User: The target is a DUF3168 domain-containing protein from Dyadobacter: MKTALDQDTEIFKLLSVPGITSMISGAIYKEGRPSDSELEDLVINTITTGDGTRQFGVSNVNIYVKDISALIGGKQQFLANTARLITLTNLVKPLLEETDGDDFALWIESTRIVKEPEINQHFINIRIEFQFIN
The starting minibinder is: SSASLAAVLESLMVEMFQESEDSAEFIEDLAEWLEKNGIDPEEAEALIDRAWDLIDFFDFDDPTGTPPQREKRRRRRRRLRRKS

The predicted pose of the binder on its target:
């Protein structure tokens, strides 16, 4: 039986490799990052855990990057740093794909870009499904 | 410098994409915007191709489904790309 902490920890172990940690300006967090962070952080949180009555779990990996600033029509606008978001996503996704644990299989369900206008950042939301083998 | 302009244009397309109801409408609106602003036809075509790549990358139209269902959606999007 997997708990939310177990799912977070499994994902944290998968992502805590030099290919990720040396490439981001921030850190990998479980369930939350510092509220004022402007760094490139990965945040793992679990939505649904598997139990004896359910065969799947759901977690997210959110990849944060601060916006770029551009003058458009004489006005400053804050836009997604799309190139950086894609670069980091391409580093993360292979580590999550085709990974099996002792009693589960894991795969990526979706990849979305989400705007956070109040902090001038965007994050990539990678939704991950666990299939429990029992 | 050239990467900076390309990065800004790509990010503007992402902003427009996030405000659109679906990918087909977004592509049509982008093409109209490029024409109205006099963007060179070769550059406009390259930008539209890039917009389709972003659509495929982000799974905008249907956030759920099994792996075969997601691949079916990607094939449908590629067919729409050919039409446009």
């Amino acid at each position: 039986m997997k708990t939310a902490l177990d799912q977070d920890t499994e994902i944290f172990k998968l992502l805590s490799v030099p290919g990720i940690t040396s490439m981001i300006s921030g850190a990998i967090y479980k369930e939350g990052r510092p509220s004022d962070s402007e760094l490139e952080d990965l945040v793992i949180n679990t939505i649904t855990t598997g139990d004896g009555t359910r065969q799947f779990g759901v977690s997210n990996v959110n990849i944060y990057v601060k916006d770029i600033s551009a003058l458009i029509g004489g006005k400053q606008q804050f836009l997604a740093n799309t190139a950086r978001l894609i670069t980091l996503t391409n580093l993360v996704k292979p580590l999550l794909e085709e990974t099996d644990g002792d009693d589960f299989a894991l795969w990526i369900e979706s990849t979305r870009i989400v705007k956070e206008p109040e902090i001038n950042q965007h994050f990539i939301n990678i939704r991950i499904e666990f299939q429990f083998i029992n | 410098s050239s990467a900076s302009l390309a990065a800004v244009l790509e990010s503007l397309m992402v902003e427009m994409f996030q405000e659109s109801e679906d990918s087909a409408e977004f592509i049509e609106d982008l093409a109209e915007w490029l024409e109205k602003n006099g963007i060179d036809p070769e550059e406009a075509e390259a930008l539209i191709d890039r917009a389709w790549d972003l659509i495929d990358f982000f799974d905008f139209d249907d956030p759920t489904g099994t792996p075969p269902q997601r691949e079916k959606r990607r094939r449908r999007r590629r067919r729409l790309r050919r039409k446009s």
All structures and binding effects here are predictions, not measurements, and may be mistaken.

The binder's E10, in helix 1, rests against the target's T82. Is predicted binding preserved in the E10->Q variant?

Model: No, it's reduced, and the starting design remains the parent. The candidate has no reliable docked position. Glutamine keeps the size but drops the charge, so the charge may matter, though the T82 contact doesn't explain why.

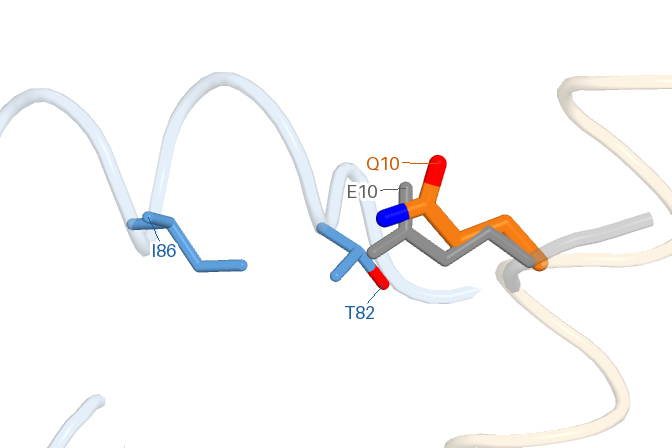
E10->Q beside target T82 and I86, with the old side chain gray, the new one orange and target residues blue. In every panel, a dashed line is a polar contact in that particular model; some don't hold up in repeat predictions, and the text doesn't count them.

User: The binder's S11 touches target L79 and hydrogen-bonds to T82 and the A80 backbone, while its R70 grazes target E109. Suppose S11->A and R70->K were present. Would it be a poorer binder?

Model: No, it's predicted to be about as good, and the parent stays. A11 keeps only L79, K70 has no lasting contact, and binder A3 gains target I68. The serine's hydrogen bonds may be dispensable, or offset by that new packing.

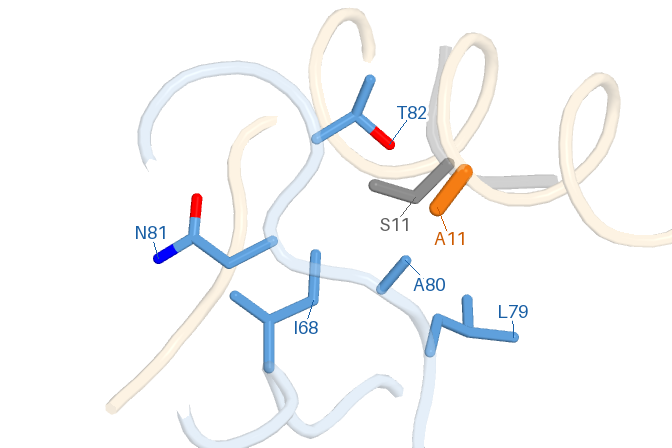
S11->A with target I68, L79, A80, N81 and T82.

User: The binder's V8 leans on target A70, and its loop residue P67 makes no regular contact. Is the variant with V8->A and P67->N stronger or weaker than the parent?

Model: Weaker, in the prediction, and its placement is uncertain. Alanine offers less hydrophobic surface and losing proline could loosen the loop, so either mutation might be responsible.

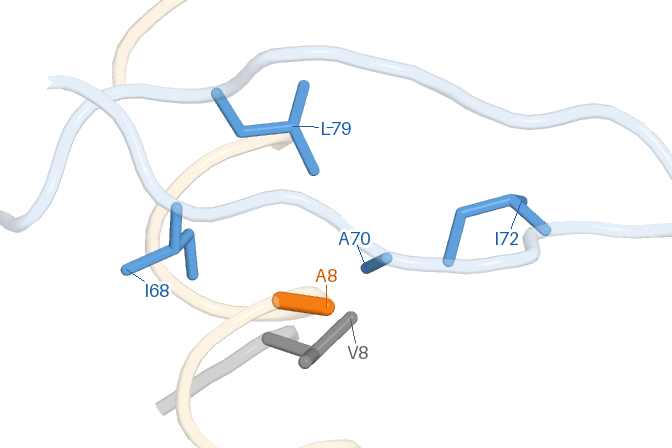
V8->A with target I68, A70, I72 and L79.

User: The binder's V14 packs against target T82 and I113, and R50, in its helix 3, brushes target I86. Will V14->F with R50->L let it engage the target more strongly?

Model: No, far less strongly, as modelled, with no dependable pose. A rigid ring may not fit between the target's helix and strand, though R50->L could contribute.

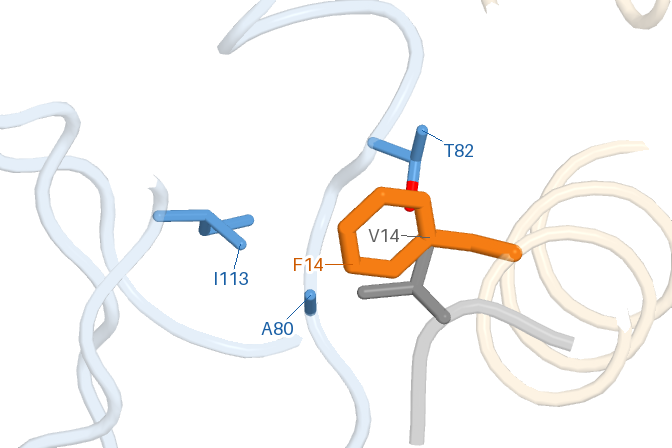
V14->F with target A80, T82 and I113.

User: In binder helix 3, D56 has no steady partner, and F57 lies on the target helix at I86, T89 and N90. Is D56->E with F57->L an upgrade?

Model: Yes, a large predicted upgrade, and this becomes the parent. L57 keeps those partners and adds a backbone hydrogen bond to target K93, which E56 just reaches. The binder shifts: its R50 and L54 settle on I86 and its E10 backbone bonds to T82, while its V8, L12 and Q18 lose packing on target A70, L79 and I113, respectively. A smaller, flexible leucine may seat the helix better, but the two mutations share the credit.

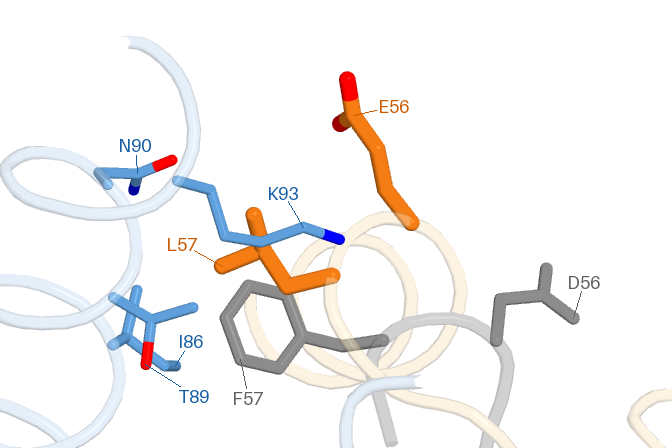
F57->L and D56->E with target I86, T89, N90 and K93.

User: Binder L57 now covers target I86, T89 and N90. Is binding impaired by L57->V?

Model: Yes, it's predicted to be severely impaired. V57 keeps T89 and the K93 bond but loses I86 and N90. Binder R50 also leaves I86, though F58 picks it up. Valine is probably too short to span this patch, and it favors helices less than leucine does.

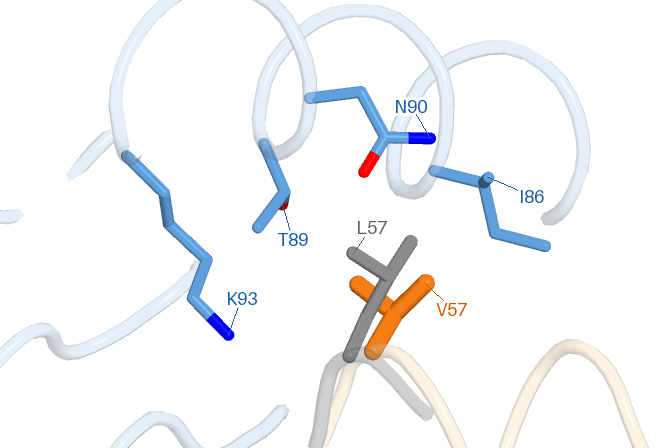
L57->V with target I86, T89, N90 and K93.

User: Binder R50 rests on target I86. Is binding preserved in the R50->F variant?

Model: Yes, essentially preserved in the prediction, so the parent is unchanged. F50 covers target T82 and I86. The pose moves, and binder F58 gains I86 but loses target R112, as does the salt bridge from binder D61. The gains and losses may cancel.

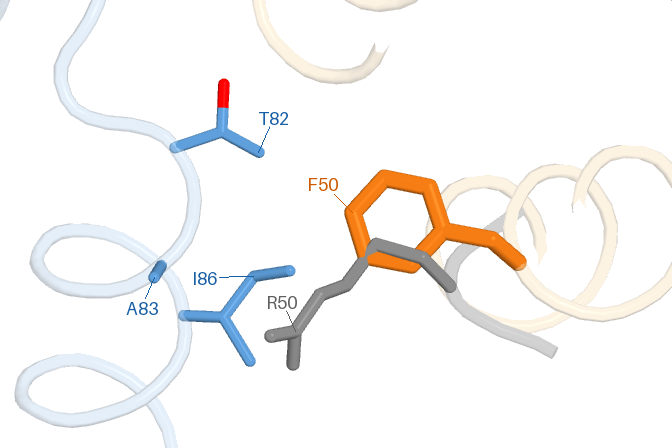
R50->F with target T82, A83 and I86.

User: Binder E10 holds target T82 through packing and a backbone hydrogen bond, and binder R81 skims target I133. Suppose E10->A and R81->Q were present. Would binding be poorer?

Model: Yes, the predicted binding is far poorer, and no convincing pose emerges. Since E10->Q alone also hurts, losing the glutamate is the likelier cause, although R81->Q isn't cleared.

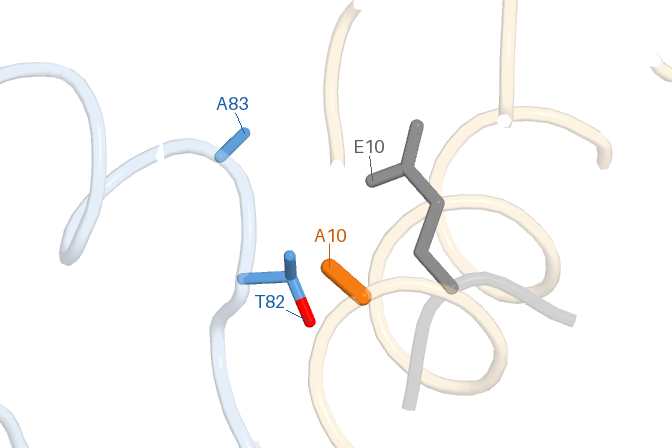
E10->A near target T82 and A83, with the variant laid onto the parent's pose.

User: Besides R50 on target I86, the binder has R79 lightly touching target E98. Is the variant with R50->H and R79->K stronger or weaker?

Model: Neither, it's computed to be on par with the parent, which stays. In a shifted pose, H50 meets target A83 and I86, and K79 has no stable contact. Position 50 seems not to need its positive charge.

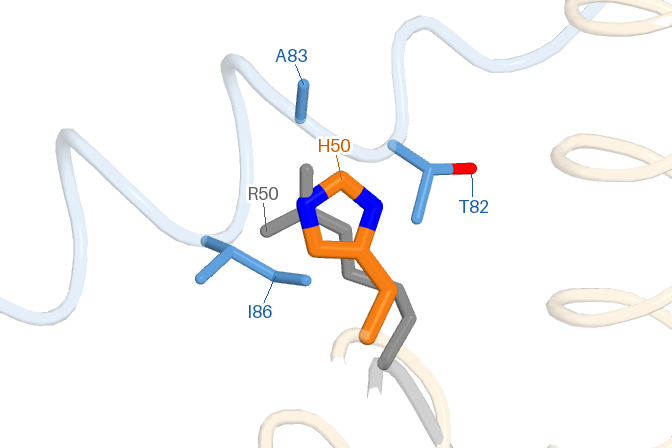
R50->H with target T82, A83 and I86.

User: Binder V14 currently touches target A80, T82 and I113. Will V14->L let the binder engage more strongly?

Model: Yes, more strongly by prediction, making this the new parent. L14 packs only against I113, so added contacts don't explain the gain. Leucine may fit that strand residue better or steady helix 1, while bending in ways the earlier phenylalanine cannot.

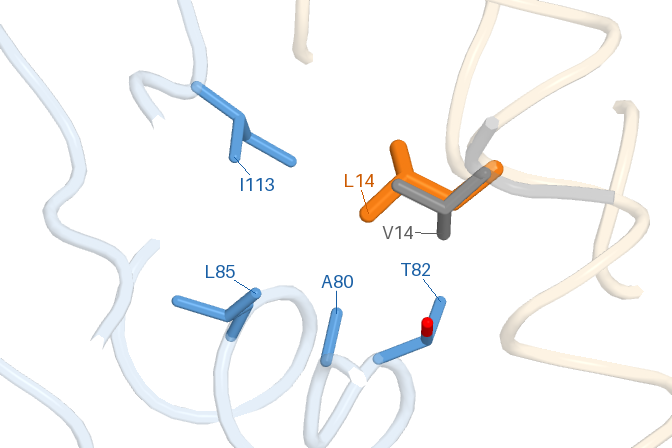
V14->L with target A80, T82, L85 and I113.

User: The binder's loop residue F58 nestles among target T89, T111, R112, I113 and I124, while its R77 has no consistent contact. Is F58->W with R77->H an upgrade?

Model: No, a steep predicted downgrade, without a trustworthy pose. Tryptophan plausibly overfills the pocket between the target's helix and strands. Position 58 is the main suspect, though the mutations aren't separated.

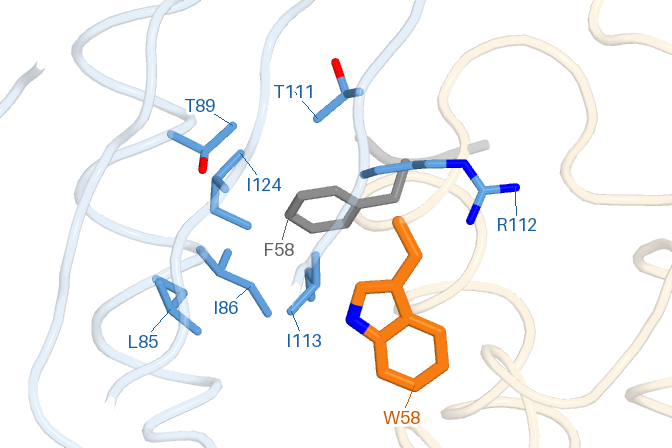
F58->W with target L85, I86, T89, T111, R112, I113 and I124.

User: Binder S11 touches target L79 and bonds to the A80 backbone, and binder R50 still lies on target I86. Is binding impaired by S11->A with R50->T?

Model: Not at all; predicted binding is enhanced, and both mutations enter the parent. A11 keeps L79, and T50 only grazes T82 and I86. Binder A3 now packs against target I68 and forms a backbone-to-backbone hydrogen bond with S69. That anchoring may explain the gain. S11->A is neutral in its earlier pairing, on a different parent, so neither mutation earns sole credit.

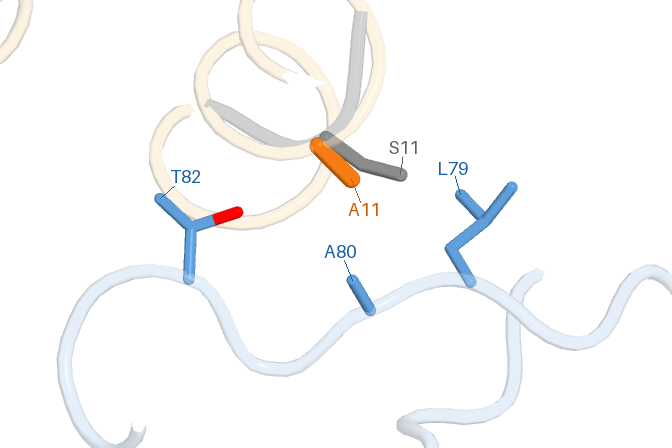
S11->A with target L79, A80 and T82.

User: Near the binder's N-terminus, S1 brushes target S69 and A7 brushes target I68. Is binding preserved with S1->T and A7->W?

Model: No, it's predicted to drop. W7 packs against I68, but the pose shifts, T1 loses its slight contact, and binder A3 loses both I68 and the S69 bond. The bulky ring may displace a more useful anchor.

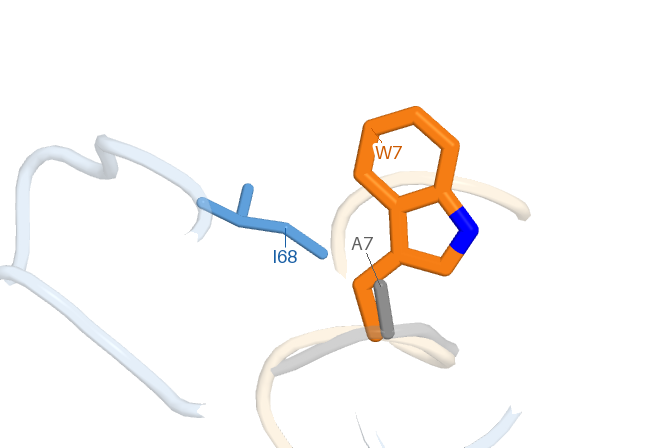
A7->W with target I68.

User: Suppose S1->E replaced that same serine, at the fringe of target S69. Would the binder be poorer?

Model: No, it's expected to be about as good, and the parent keeps S1. E1 still only skims S69, and this chain end is probably exposed enough to tolerate a charge.

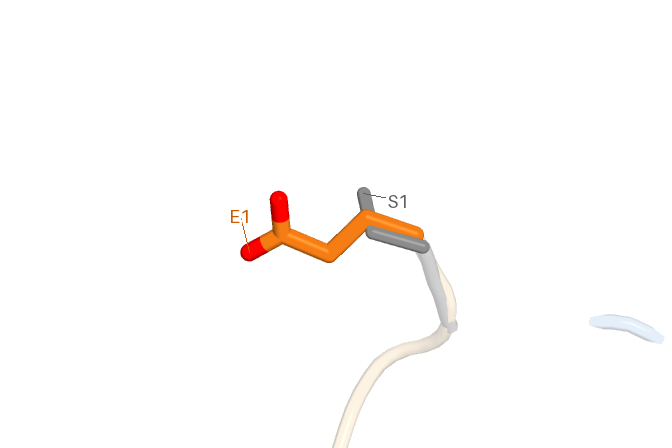
S1->E, with no target residue close enough to be drawn.

User: Binder A11 sits on target L79. The binder's loop residue D59 packs against target S110 and R112 and bonds to the T111 backbone through both its backbone and side chain. Is the variant with A11->V and D59->K stronger or weaker?

Model: Much weaker, as modelled, with no clear docking. Lysine cannot accept the aspartate's side-chain hydrogen bond and puts a positive charge near R112. Valine could also crowd L79, so the blame is unresolved.

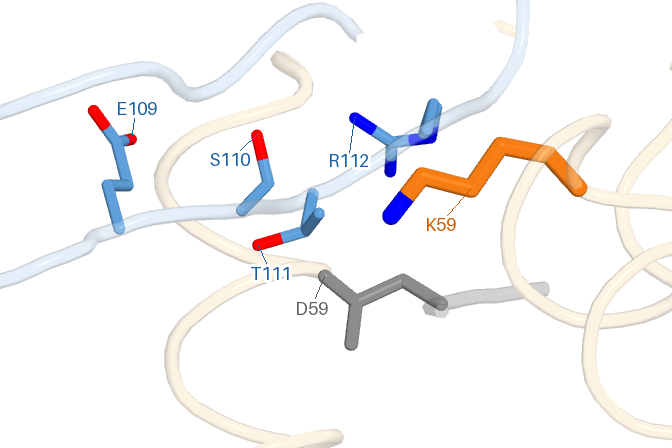
D59->K near target E109, S110, T111 and R112, with the variant laid onto the parent's pose.

User: Binder S2 makes only glancing contact with target S69. Will S2->V let it engage more strongly?

Model: No, about as strongly in the prediction, so it isn't kept. The pose moves, yet V2 remains marginal at S69 and apparently finds no hydrophobic partner.

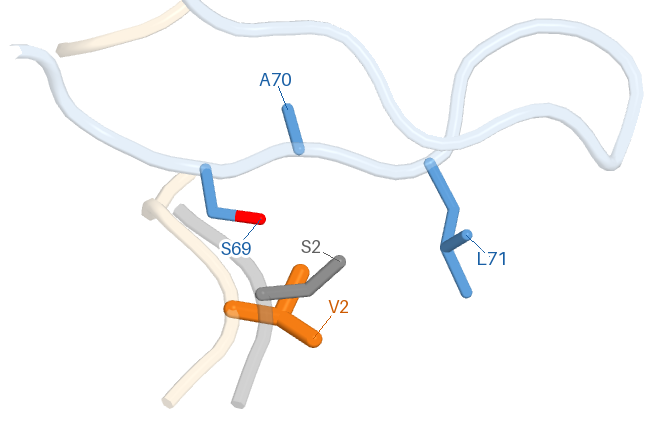
S2->V with target S69, A70 and L71.

User: Binder V8 now rests on target L79, and binder E10 still holds target T82. Is V8->L with E10->V an upgrade?

Model: No, a predicted downgrade. L8 adds target I72 and binder L14 gains T82, but V10 keeps only its packing there, losing the backbone bond. The shifted pose also frees binder A3 from target I68 and S69. The extra packing seems not to repay those losses, and the result fits the other E10 replacements, though V8->L may contribute.

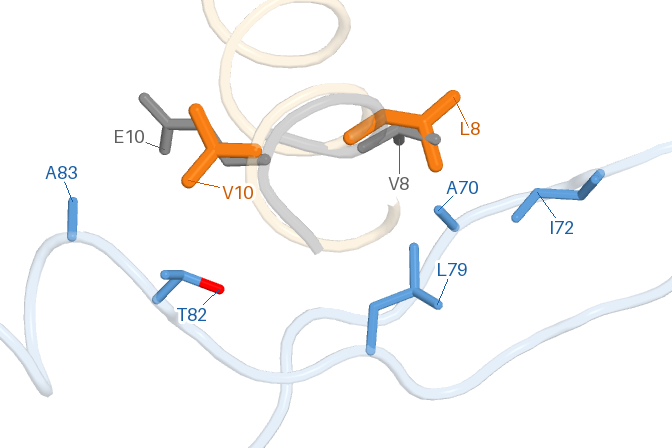
V8->L and E10->V with target A70, I72, L79, T82 and A83.

User: Binder F58 still fills the pocket of target T89, T111, R112, I113 and I124. Is binding impaired by F58->Q?

Model: Yes, predicted binding is impaired. Q58 retains only R112. As the binder shifts, its D59 loses target S110 and the backbone-to-backbone bond with T111, and its L57 loses N90, although L57 gains T111 and L54 gains T82. A polar side chain probably suits the pocket's isoleucines poorly, and the ring may also hold the loop in place.

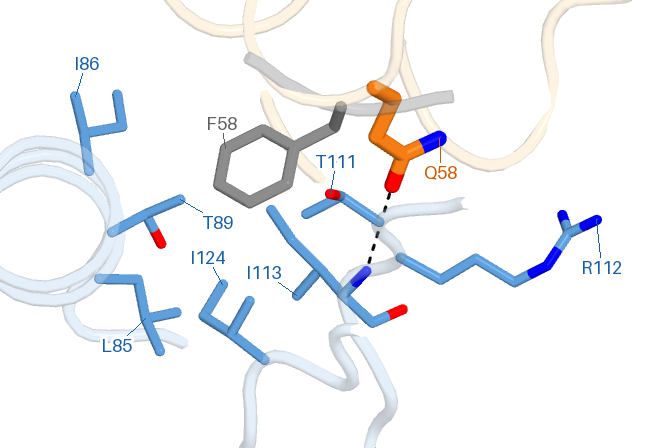
F58->Q with target L85, I86, T89, T111, R112, I113 and I124.

User: Binder D61 only just reaches target R112, and binder R77 has no steady partner. Is binding preserved with D61->E and R77->Y?

Model: Yes, the prediction is essentially unchanged, and the parent stands. E61 stays marginal at R112 and Y77 makes no lasting contact. This tolerance at 77 further suggests that tryptophan is the problem in the earlier F58->W candidate.

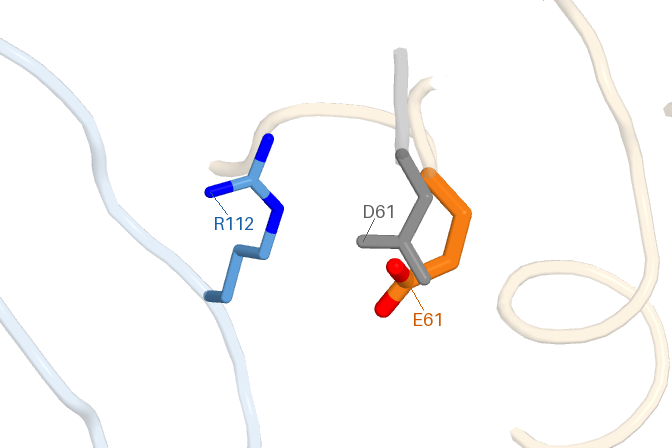
D61->E with target R112.

User: Which design is best overall?

Model: The one carrying S11->A, V14->L, R50->T, D56->E and F57->L. It has a confidently modelled interface and is predicted to bind far better than the start: SSASLAAVLEALMLEMFQESEDSAEFIEDLAEWLEKNGIDPEEAEALIDTAWDLIELFDFDDPTGTPPQREKRRRRRRRLRRKS

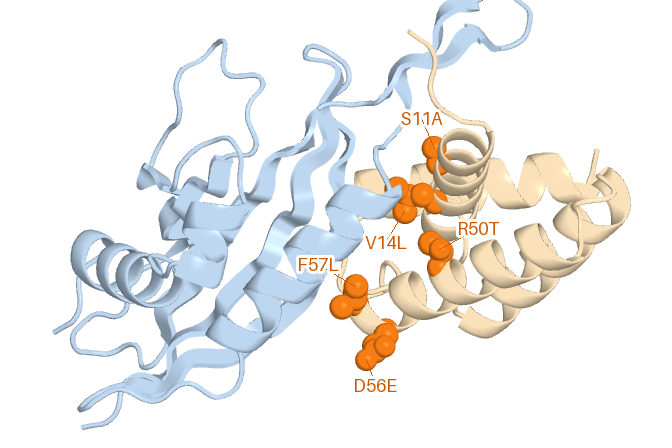
The final complex, with the target pale blue, the binder pale orange and side chains that differ from the start as orange spheres.

User: What does this target want from a binder?

Model: The predictions favor hydrophobic side chains of well-matched size, flanked by hydrogen bonds to the target's strands. On the binder, that means leucine at 57 across target I86, T89 and N90, with D53 and L54 also against I86. It means phenylalanine at 58, in the pocket by target I113 and I124, and aspartate at 59, bonding to the T111 backbone.

Along binder helix 1, they favor glutamate at 10 against target T82, valine at 8 and a small residue at 11 against L79, and leucine at 14 against I113, whose backbone bonds to binder Q18. Binder A3 should stay seated on target I68 and S69. Binder positions 1, 2, 50, 61 and 77 look more forgiving.

They disfavor valine at binder position 57, glutamine at 58 and replacing E10. On evidence from paired mutations only, they also warn against large rings at 7 and 14, tryptophan at 58 and a positive charge at 59.